# Shaping a minibinder for a bacterial exonuclease domain

A tryptophan, with a tyrosine beside it, marks one edge of the binding site on this target, a bacterial exonuclease domain-containing protein. The binder is a helical miniprotein of 63 residues. All the structures and binding effects described here come from computation, and none from measurement.

Target sequence: MNYLNDYFCIVYAVVDIEATGGNHIKGKIIEIAIYIFDGEKIVNEYSTLVNPEVKIDWYVAKLTGITNKMVAGAPIFSEVAKQIYDLVKGKIFVAHDVDFDYMFLKTELKKAGFDLNEPKVCTIKLSGKVFPEATSYSLGKLSEELGIHIPKEDRHRAGGDALATTKLLGLLLSSEN

Starting binder: QNLNFFFFFFNSKEDVEEAILAVFRLLEEGGEVSSDLKHLFRRLQYYAEIFGIDLEEVKKELQ

Structure prediction before any mutation:
Amino acid sequence: MNYLNDYFCIVYAVVDIEATGGNHIKGKIIEIAIYIFDGEKIVNEYSTLVNPEVKIDWYVAKLTGITNKMVAGAPIFSEVAKQIYDLVKGKIFVAHDVDFDYMFLKTELKKAGFDLNEPKVCTIKLSGKVFPEATSYSLGKLSEELGIHIPKEDRHRAGGDALATTKLLGLLLSSEN
Amino acid sequence: QNLNFFFFFFNSKEDVEEAILAVFRLLEEGGEVSSDLKHLFRRLQYYAEIFGIDLEEVKKELQ
Repeated sequence: MNYLNDYFCIVYAVVDIEATGGNHIKGKIIEIAIYIFDGEKIVNEYSTLVNPEVKIDWYVAKLTGITNKMVAGAPIFSEVAKQIYDLVKGKIFVAHDVDFDYMFLKTELKKAGFDLNEPKVCTIKLSGKVFPEATSYSLGKLSEELGIHIPKEDRHRAGGDALATTKLLGLLLSSEN
Repeated sequence: QNLNFFFFFFNSKEDVEEAILAVFRLLEEGGEVSSDLKHLFRRLQYYAEIFGIDLEEVKKELQ
């Protein structure tokens, strides 16, 4: 047991989202996955499809594997907002290219009445510091170089990307020492 | 198809349009989609909004 980690209560919320677009102002979340990570192991997880209440374009559906039919029966964001906020509040928000996921989630939460204001860690930036010799800092290439395995059925989805990011974070934290 | 996603710089509207078109061609060919391709396209969508690019107009150029 890591007594220092328990003493400081350092807990990470590792987040990946899929969205209708690249801009958090006009784009809508269509999937979110969250892993609660204590620095050594995943202690909780959450994922859901989200009904964006707008059409998902054909190229987004091809890239994410998430179709209009799939999200039609999913909750709208306001219906899951409190649960998501409670999961991420009080934790270090982590993502691969963190400003993308953070600003999307912050924008959607604000529309639902919640003010996300948590410290952030970017696994791209941290990877650049810890592994300066890496050939690429994309999630796929880092995963390949570091031996991080993502099951085929989870590829291209928020759950698989969030799991890869969590495993990467674990390696980055252990390599800092 | 060996795309260099992290070293691709989007300095102009034309660069973004050409990159989007290349992704559309790959998607129409039924190529396997990776997390890296998905993340590249998110950035292209963001820059398309900045440069005022209509993705449906870019799609018409697939011919």

Each step applies mutations to the parent sequence, the best binder so far, and is compared with it. Mutated positions always belong to the binder, and their contact partners to the target.

## 1. F6W, V33R and Q45D

What happens with two larger side chains and a new acid? F6 rests on target S138, V33 touches L63 and bonds to H156 through its backbone, and Q45 hydrogen-bonds to the T20 backbone.

Result: Predicted affinity decreases, so the parent stays. W6 and R33 reach more of the target, but D45 shifts its bond to G22, and binder R43 loses its salt bridge to target D97. The added contacts apparently fail to offset the disruption.

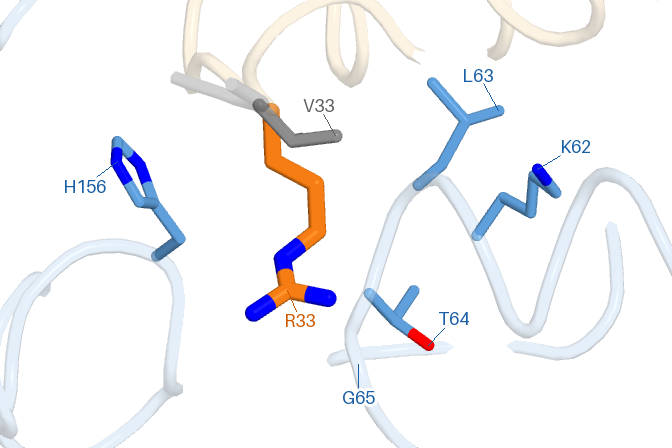
V33R near target K62, L63 and H156, with the old side chain gray, the new one orange and target residues blue. The close-ups each come from a single predicted structure, whose polar contacts are dashed; a bond that most other predictions lack is treated as absent in the text.

## 2. H39R and K59D

How does the site respond to rearranged charges? H39 hydrogen-bonds to target D161, and K59 lies against W58.

Result: Predicted affinity is about the same, and the parent is kept. R39 forms a salt bridge with target D16 and bonds to the H96 backbone, while D59 hydrogen-bonds to W58. These attractive contacts do not explain the absence of a gain.

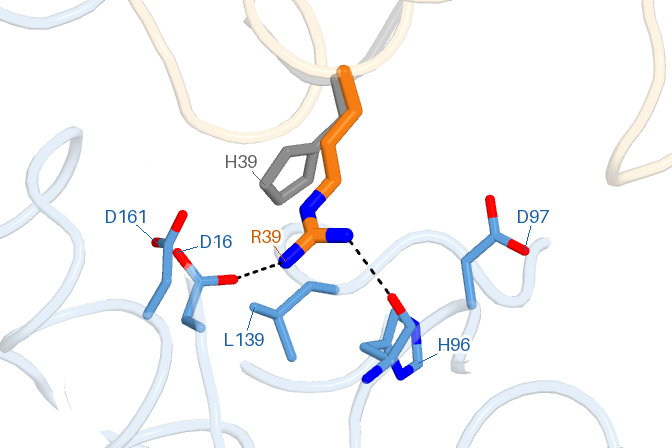
H39R among target D16, H96 and D161.

## 3. F24I and R43N

Can smaller side chains serve here? F24 leans on target W58 and Y59, and R43 pairs with D97.

Result: The pair is strongly disfavored by the calculation. I24 still meets both rings, but N43 has no steady partner, and binder R42 loses its bonds to target I17 and E18. Removing a positive charge from this acidic region is a plausible cost, as is losing the aromatic ring.

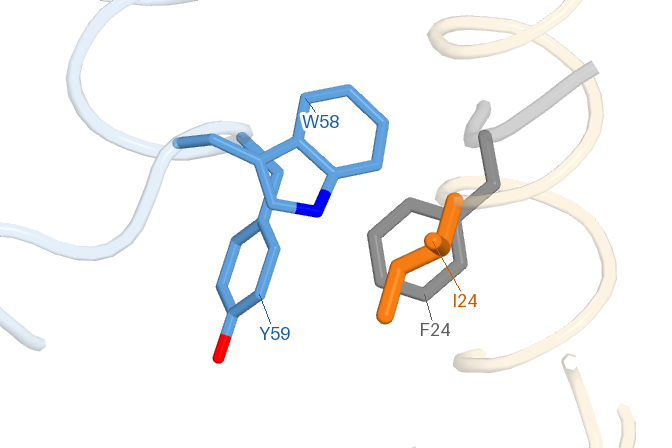
F24I beside target W58 and Y59.

## 4. F6Q, F41M and K59W

What if two rings go and another arrives? F6 touches target S138, F41 sits against Y59 and L63, and K59 contacts W58.

Result: The modelled interaction is essentially unchanged, and the parent stays. Q6 moves to target Y137, while M41 and W59 keep their predecessors' partners. Methionine seems able to supply the nonpolar surface needed at binder position 41.

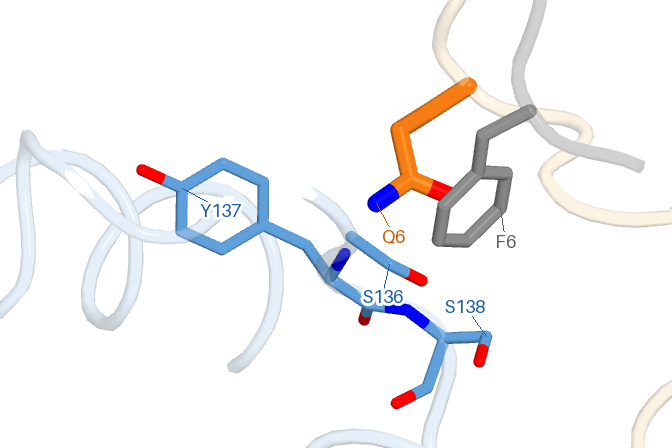
F6Q near target Y137 and S138, with the old binder laid onto the new pose.

## 5. Y46L and E49Y

Can the tyrosine move one turn along its helix? Y46 covers target G22 and N23, and E49 hydrogen-bonds to N23.

Result: This is computed to be highly unfavorable. The binder has no reliable placement, so its new contacts cannot be read. A flat ring at 46 may suit the glycine-containing target loop, though bulk at 49 could also be responsible.

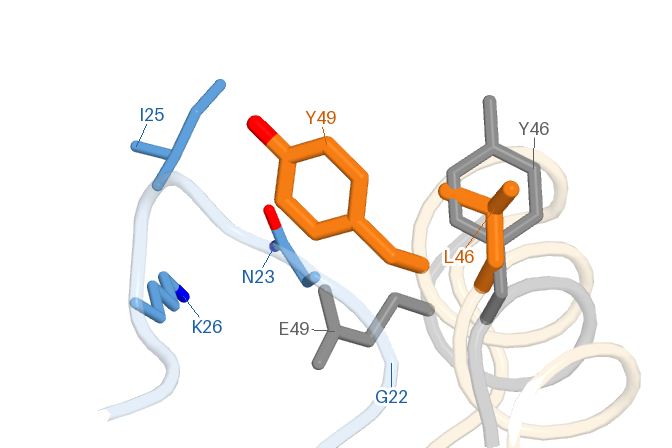
Y46L and E49Y by target G22, N23 and K26.

## 6. F6S, F24W and K59A

What comes of enlarging one ring and trimming two other residues? F6 contacts target S138, F24 meets W58 and Y59, and K59 also meets W58.

Result: The modelled interaction gets weaker. W24 retains both partners, but S6 and A59 make no lasting contact, and binder L27 leaves target W58. Poorer coverage of that tryptophan is a likely contributor.

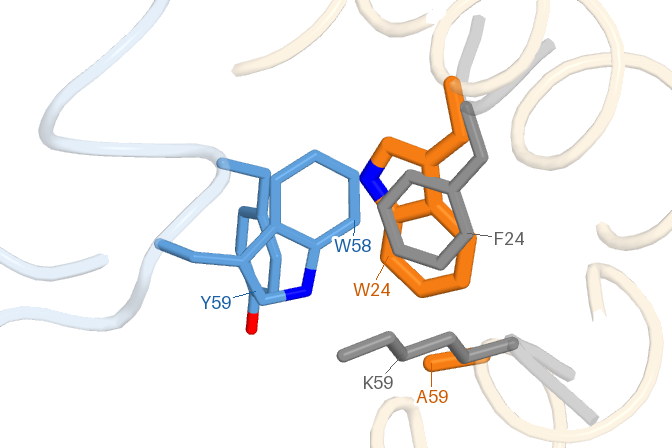
F24W and K59A around target W58 and Y59.

## 7. V33D and R42H

How does a less positive binder fare? V33 touches target L63. R42 bonds to the I17 backbone, pairs with E18 and lies along F100.

Result: These mutations are expected to hurt badly, and the docking becomes uncertain. Histidine is shorter than arginine and mostly neutral, so it probably serves the acidic pocket poorly. Aspartate may also be ill suited to the target leucine.

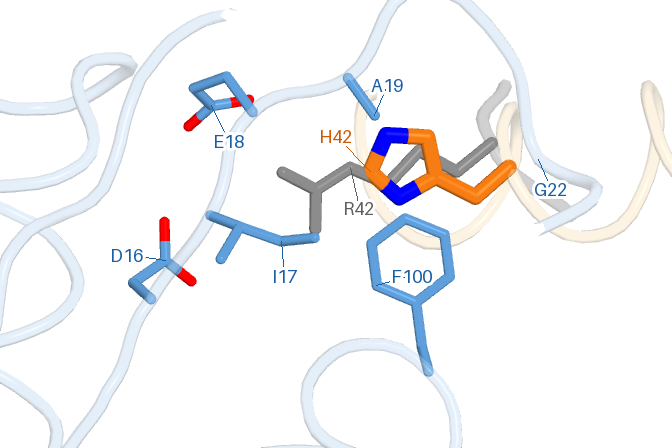
R42H near target I17, E18 and F100.

## 8. L37F and K38R

Is there room for larger residues of similar chemistry? L37 touches target L63. K38 runs past L63 and T64, pairs with E18 and D161, and bonds to the H156 backbone.

Result: Predicted affinity decreases sharply. F37 still touches L63 and R38 keeps the salt bridges, but binder positions 33 and 38 both lose their bonds to target H156. The pocket may fit lysine's compact tip better than arginine's broad one.

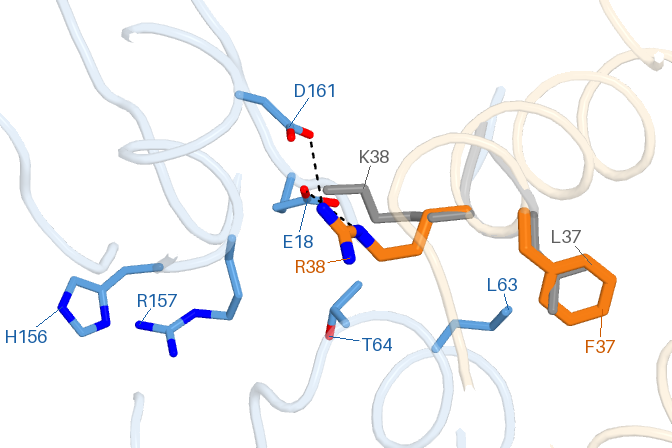
K38R and L37F near target E18, L63, H156 and D161.

## 9. E49D and K59D

What do two aspartates do at the edges of the site? E49 hydrogen-bonds to and rests on target N23, and K59 lies against W58.

Result: The pair is favored by the calculation and enters the parent sequence. D49 keeps the N23 bond, D59 adds one to W58, and binder E56 no longer sits close to the like-charged target D57. Aspartate can accept a bond from the tryptophan's ring NH, which may help. However, K59D also appeared in the neutral step 2, so credit remains uncertain.

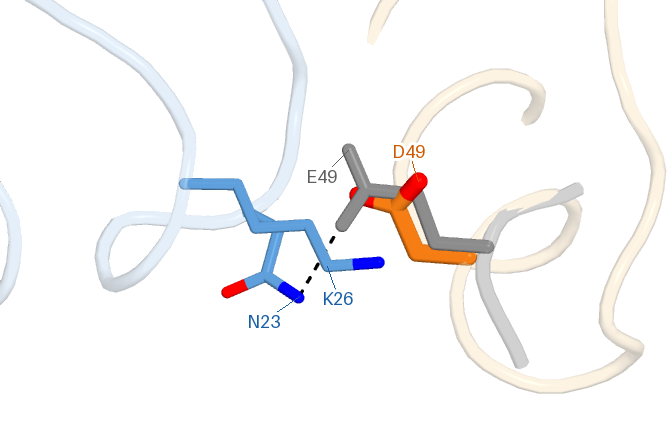
E49D beside target N23 and K26.

## 10. V33M, K38R and H39M

How does arginine at 38 behave between two methionines? In the current parent, V33 contacts target L63 and H156, K38 links E18, D161 and H156, and H39 touches L139.

Result: The combination is computed to be unfavorable. R38 again keeps the salt bridges without bonding to target H156. M33 also loses H156, and M39 only grazes H96. The repeated loss suggests that charge alone is insufficient at 38.

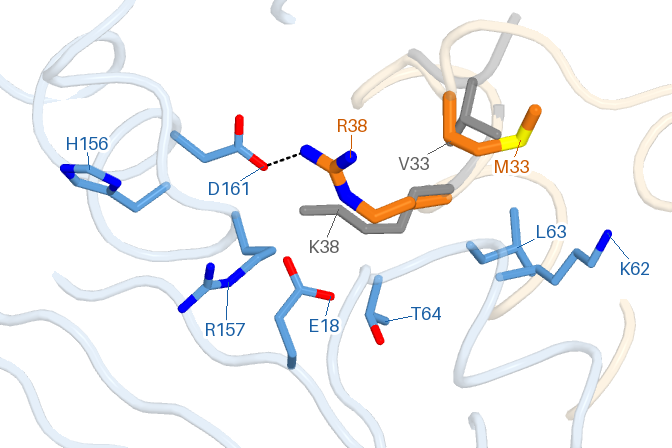
K38R and V33M near target E18, L63, H156 and D161.

## 11. V33S and K38M

Can an uncharged chain of similar length replace the lysine? K38 pairs with target E18 and D161, while V33 sits against L63 and H156.

Result: The modelled interaction gets much weaker. S33 gains a bond to the target L63 backbone, but M38 has neither the salt bridges nor the H156 bond. Covering E18 without a countercharge is probably costly.

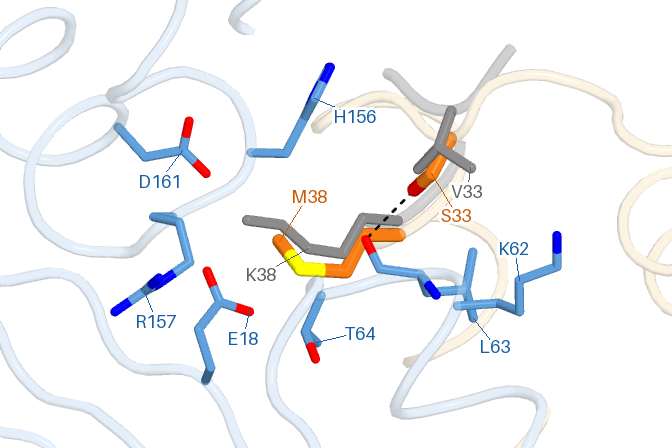
K38M and V33S near target E18, L63, T64 and D161.

## 12. L27D and Y46S

What do small polar residues offer at these positions? L27 nestles among target W58, Y59, K62 and L63, and Y46 lies over G22 and N23.

Result: The calculation strongly disfavors the pair and cannot place the binder with confidence. Aspartate would bring charge into a largely nonpolar patch, and serine would leave the target loop uncovered. Either could account for the outcome.

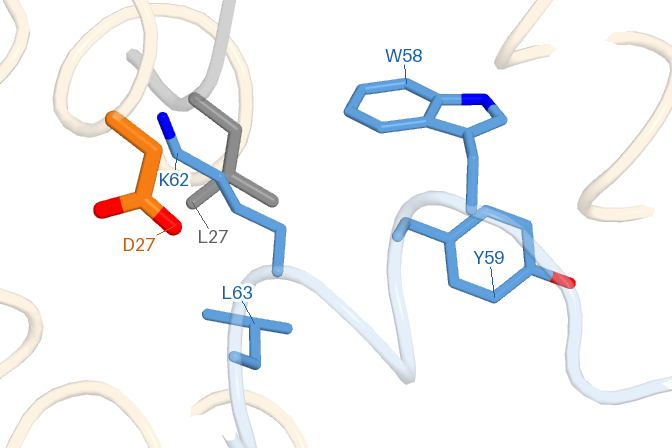
L27D among target W58, Y59, K62 and L63.

## 13. E28K and Q45M

What follows from reversing a charge and replacing an amide? E28 touches target W58, while Q45 bonds to the T20 backbone and contacts G21.

Result: Predicted affinity increases, and both mutations are carried forward. K28 stays against target W58. M45 gives up the hydrogen bond but reaches Y59 and V60 as well as G21. This added nonpolar contact is a likely benefit, although the charge reversal may contribute.

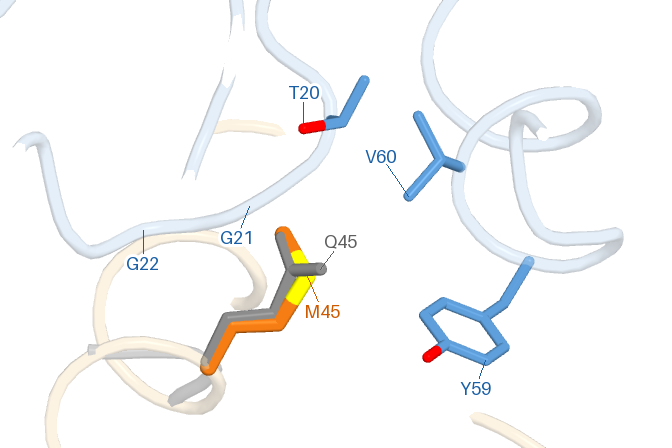
Q45M among target T20, G21, Y59 and V60.

## 14. L37D and D59E

How do a new acid and a longer acid fit? L37 rests on target L63, and D59 hydrogen-bonds to W58.

Result: The pair is expected to hurt. E59 preserves the W58 contacts, whereas D37 hardly reaches L63. Lost nonpolar contact with the target leucine is the simpler explanation.

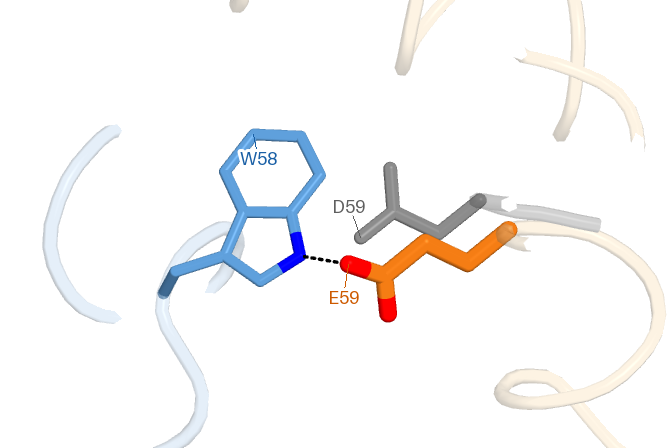
D59E beside target W58.

## 15. F24N, Y46F and D59E

What if one ring becomes an amide, another loses its hydroxyl, and an acid lengthens? F24 meets target W58 and Y59, Y46 covers G22 and N23, and D59 bonds to W58.

Result: Predicted affinity decreases steeply, with no dependable binding arrangement. F24N is the most drastic change and may deprive the target rings of a nonpolar partner, but the other mutations cannot be cleared.

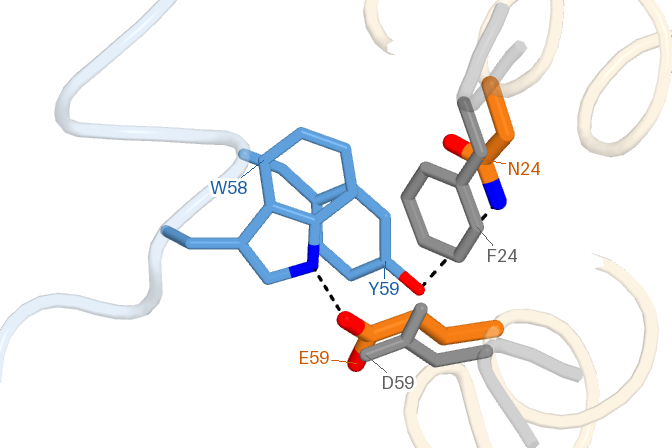
D59E and F24N around target W58 and Y59.

## 16. L27M and R42E

How does a flexible side chain combine with a charge reversal? L27 contacts target W58, Y59, K62 and L63, and R42 now lies along F100.

Result: This pair is computed to be very unfavorable. M27 keeps the same partners, but E42 lands near target E18, and binder S35, D36 and L37 lose contacts. Repulsion between the glutamates probably unsettles that helix.

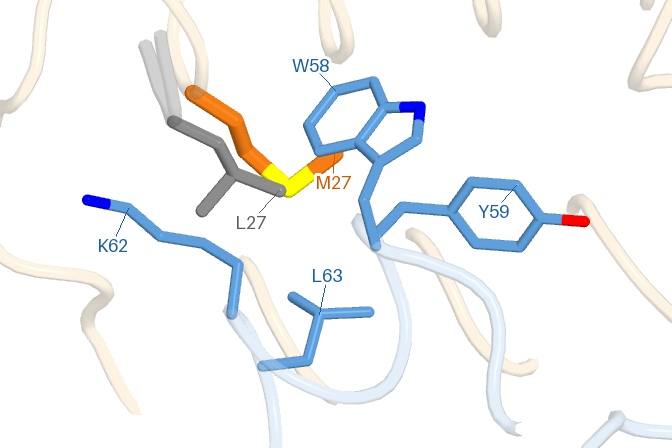
L27M among target W58, Y59, K62 and L63.

## 17. E17R, S35V and H39R

What do two arginines and a valine bring? E17 has no steady target partner. S35 and H39 both hydrogen-bond to target D161, and H39 also touches L139.

Result: The modelled interaction gets stronger, and all three join the parent sequence. R39 pairs with target D16, bonds to the H96 backbone and retains L139. V35 only brushes the target, R17 has no steady contact, and binder D49 loses its bond to target N23. The new salt bridge may help, but it brought no net gain in step 2, so the accompanying mutations may matter.

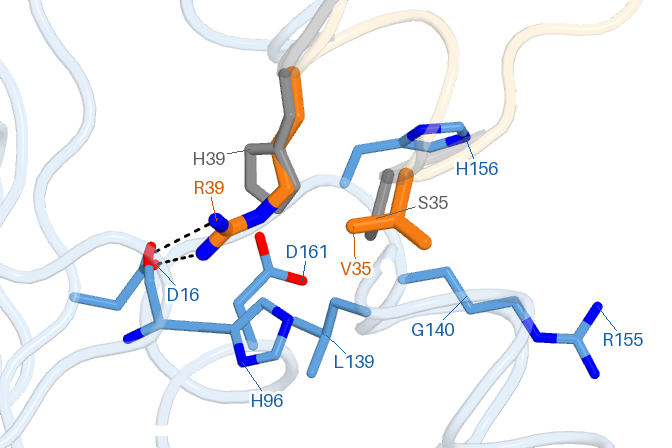
H39R and S35V near target D16, H96, L139 and D161.

## 18. F7K and A22N

Do positions outside the interface matter? Neither F7 nor A22 contacts the target consistently.

Result: Predicted affinity holds about level, and the parent is retained. K7 and N22 likewise find no steady partner, which fits the lack of change. Binder D49 regains its bond to target N23 without an evident benefit.

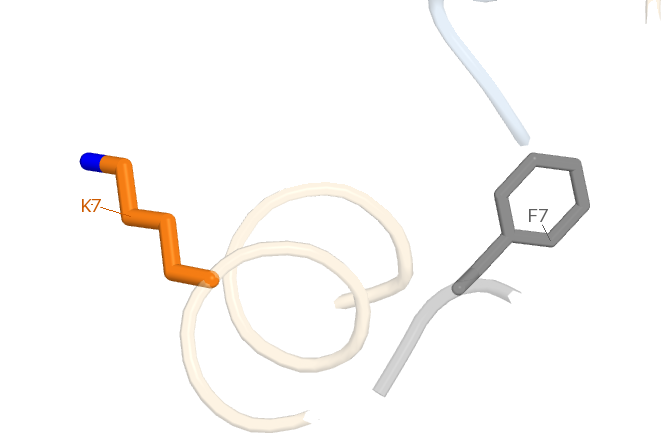
F7K with the old binder laid onto the new pose and no target residue close enough to draw.

## 19. F41Y and M45Q

What happens when these neighbors become more polar? F41 contacts target Y59 and L63, and M45 touches G21, Y59 and V60.

Result: The pair is disfavored by the calculation, so the parent stays. Y41 keeps its partners, but Q45 retains only G21, and binder R42 loses a salt bridge to target D97. This supports a nonpolar preference at 45, though the new hydroxyl at 41 could share the blame.

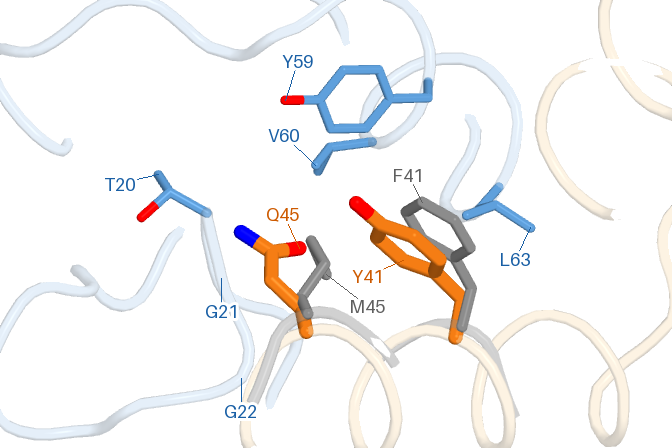
M45Q and F41Y near target G21, Y59, V60 and L63.

## What the target wants

The best design comes from step 17 and carries E17R, E28K, S35V, H39R, Q45M, E49D and K59D. Its predicted affinity is far higher than that of the starting binder, and its interface is modelled with confidence.

Final binder: QNLNFFFFFFNSKEDVREAILAVFRLLKEGGEVSVDLKRLFRRLMYYADIFGIDLEEVDKELQ

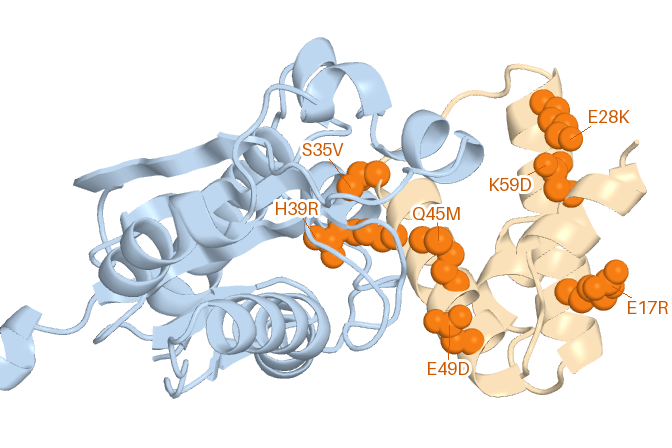
The whole final complex, with the target pale blue, the binder pale orange and side chains that differ from the start as orange spheres.

The predictions favor nonpolar cover for the target helix bearing W58, Y59, V60 and L63, supplied by binder F24, L27, L37, F41 and M45. Binder K28 and D59 flank target W58, with D59 adding a hydrogen bond. Binder Y46 covers the target loop at G22 and N23, and every tested replacement is part of a heavily disfavored design.

In the acidic pocket, the predictions favor well-fitted positive side chains. Binder K38 pairs with target E18 and D161 while bonding to H156, R39 reaches D16, and R42 and R43 meet D97. Nearby, binder V33 touches target L63 and H156, and D36 hydrogen-bonds to S138 and the G140 and K141 backbone.

Because the mutations come in groups, individual preferences remain inferences. On that footing, the predictions argue against small polar residues at binder positions 24, 27 and 37, removing the positive charge at 38, 42 or 43, and treating arginine as interchangeable with lysine at 38.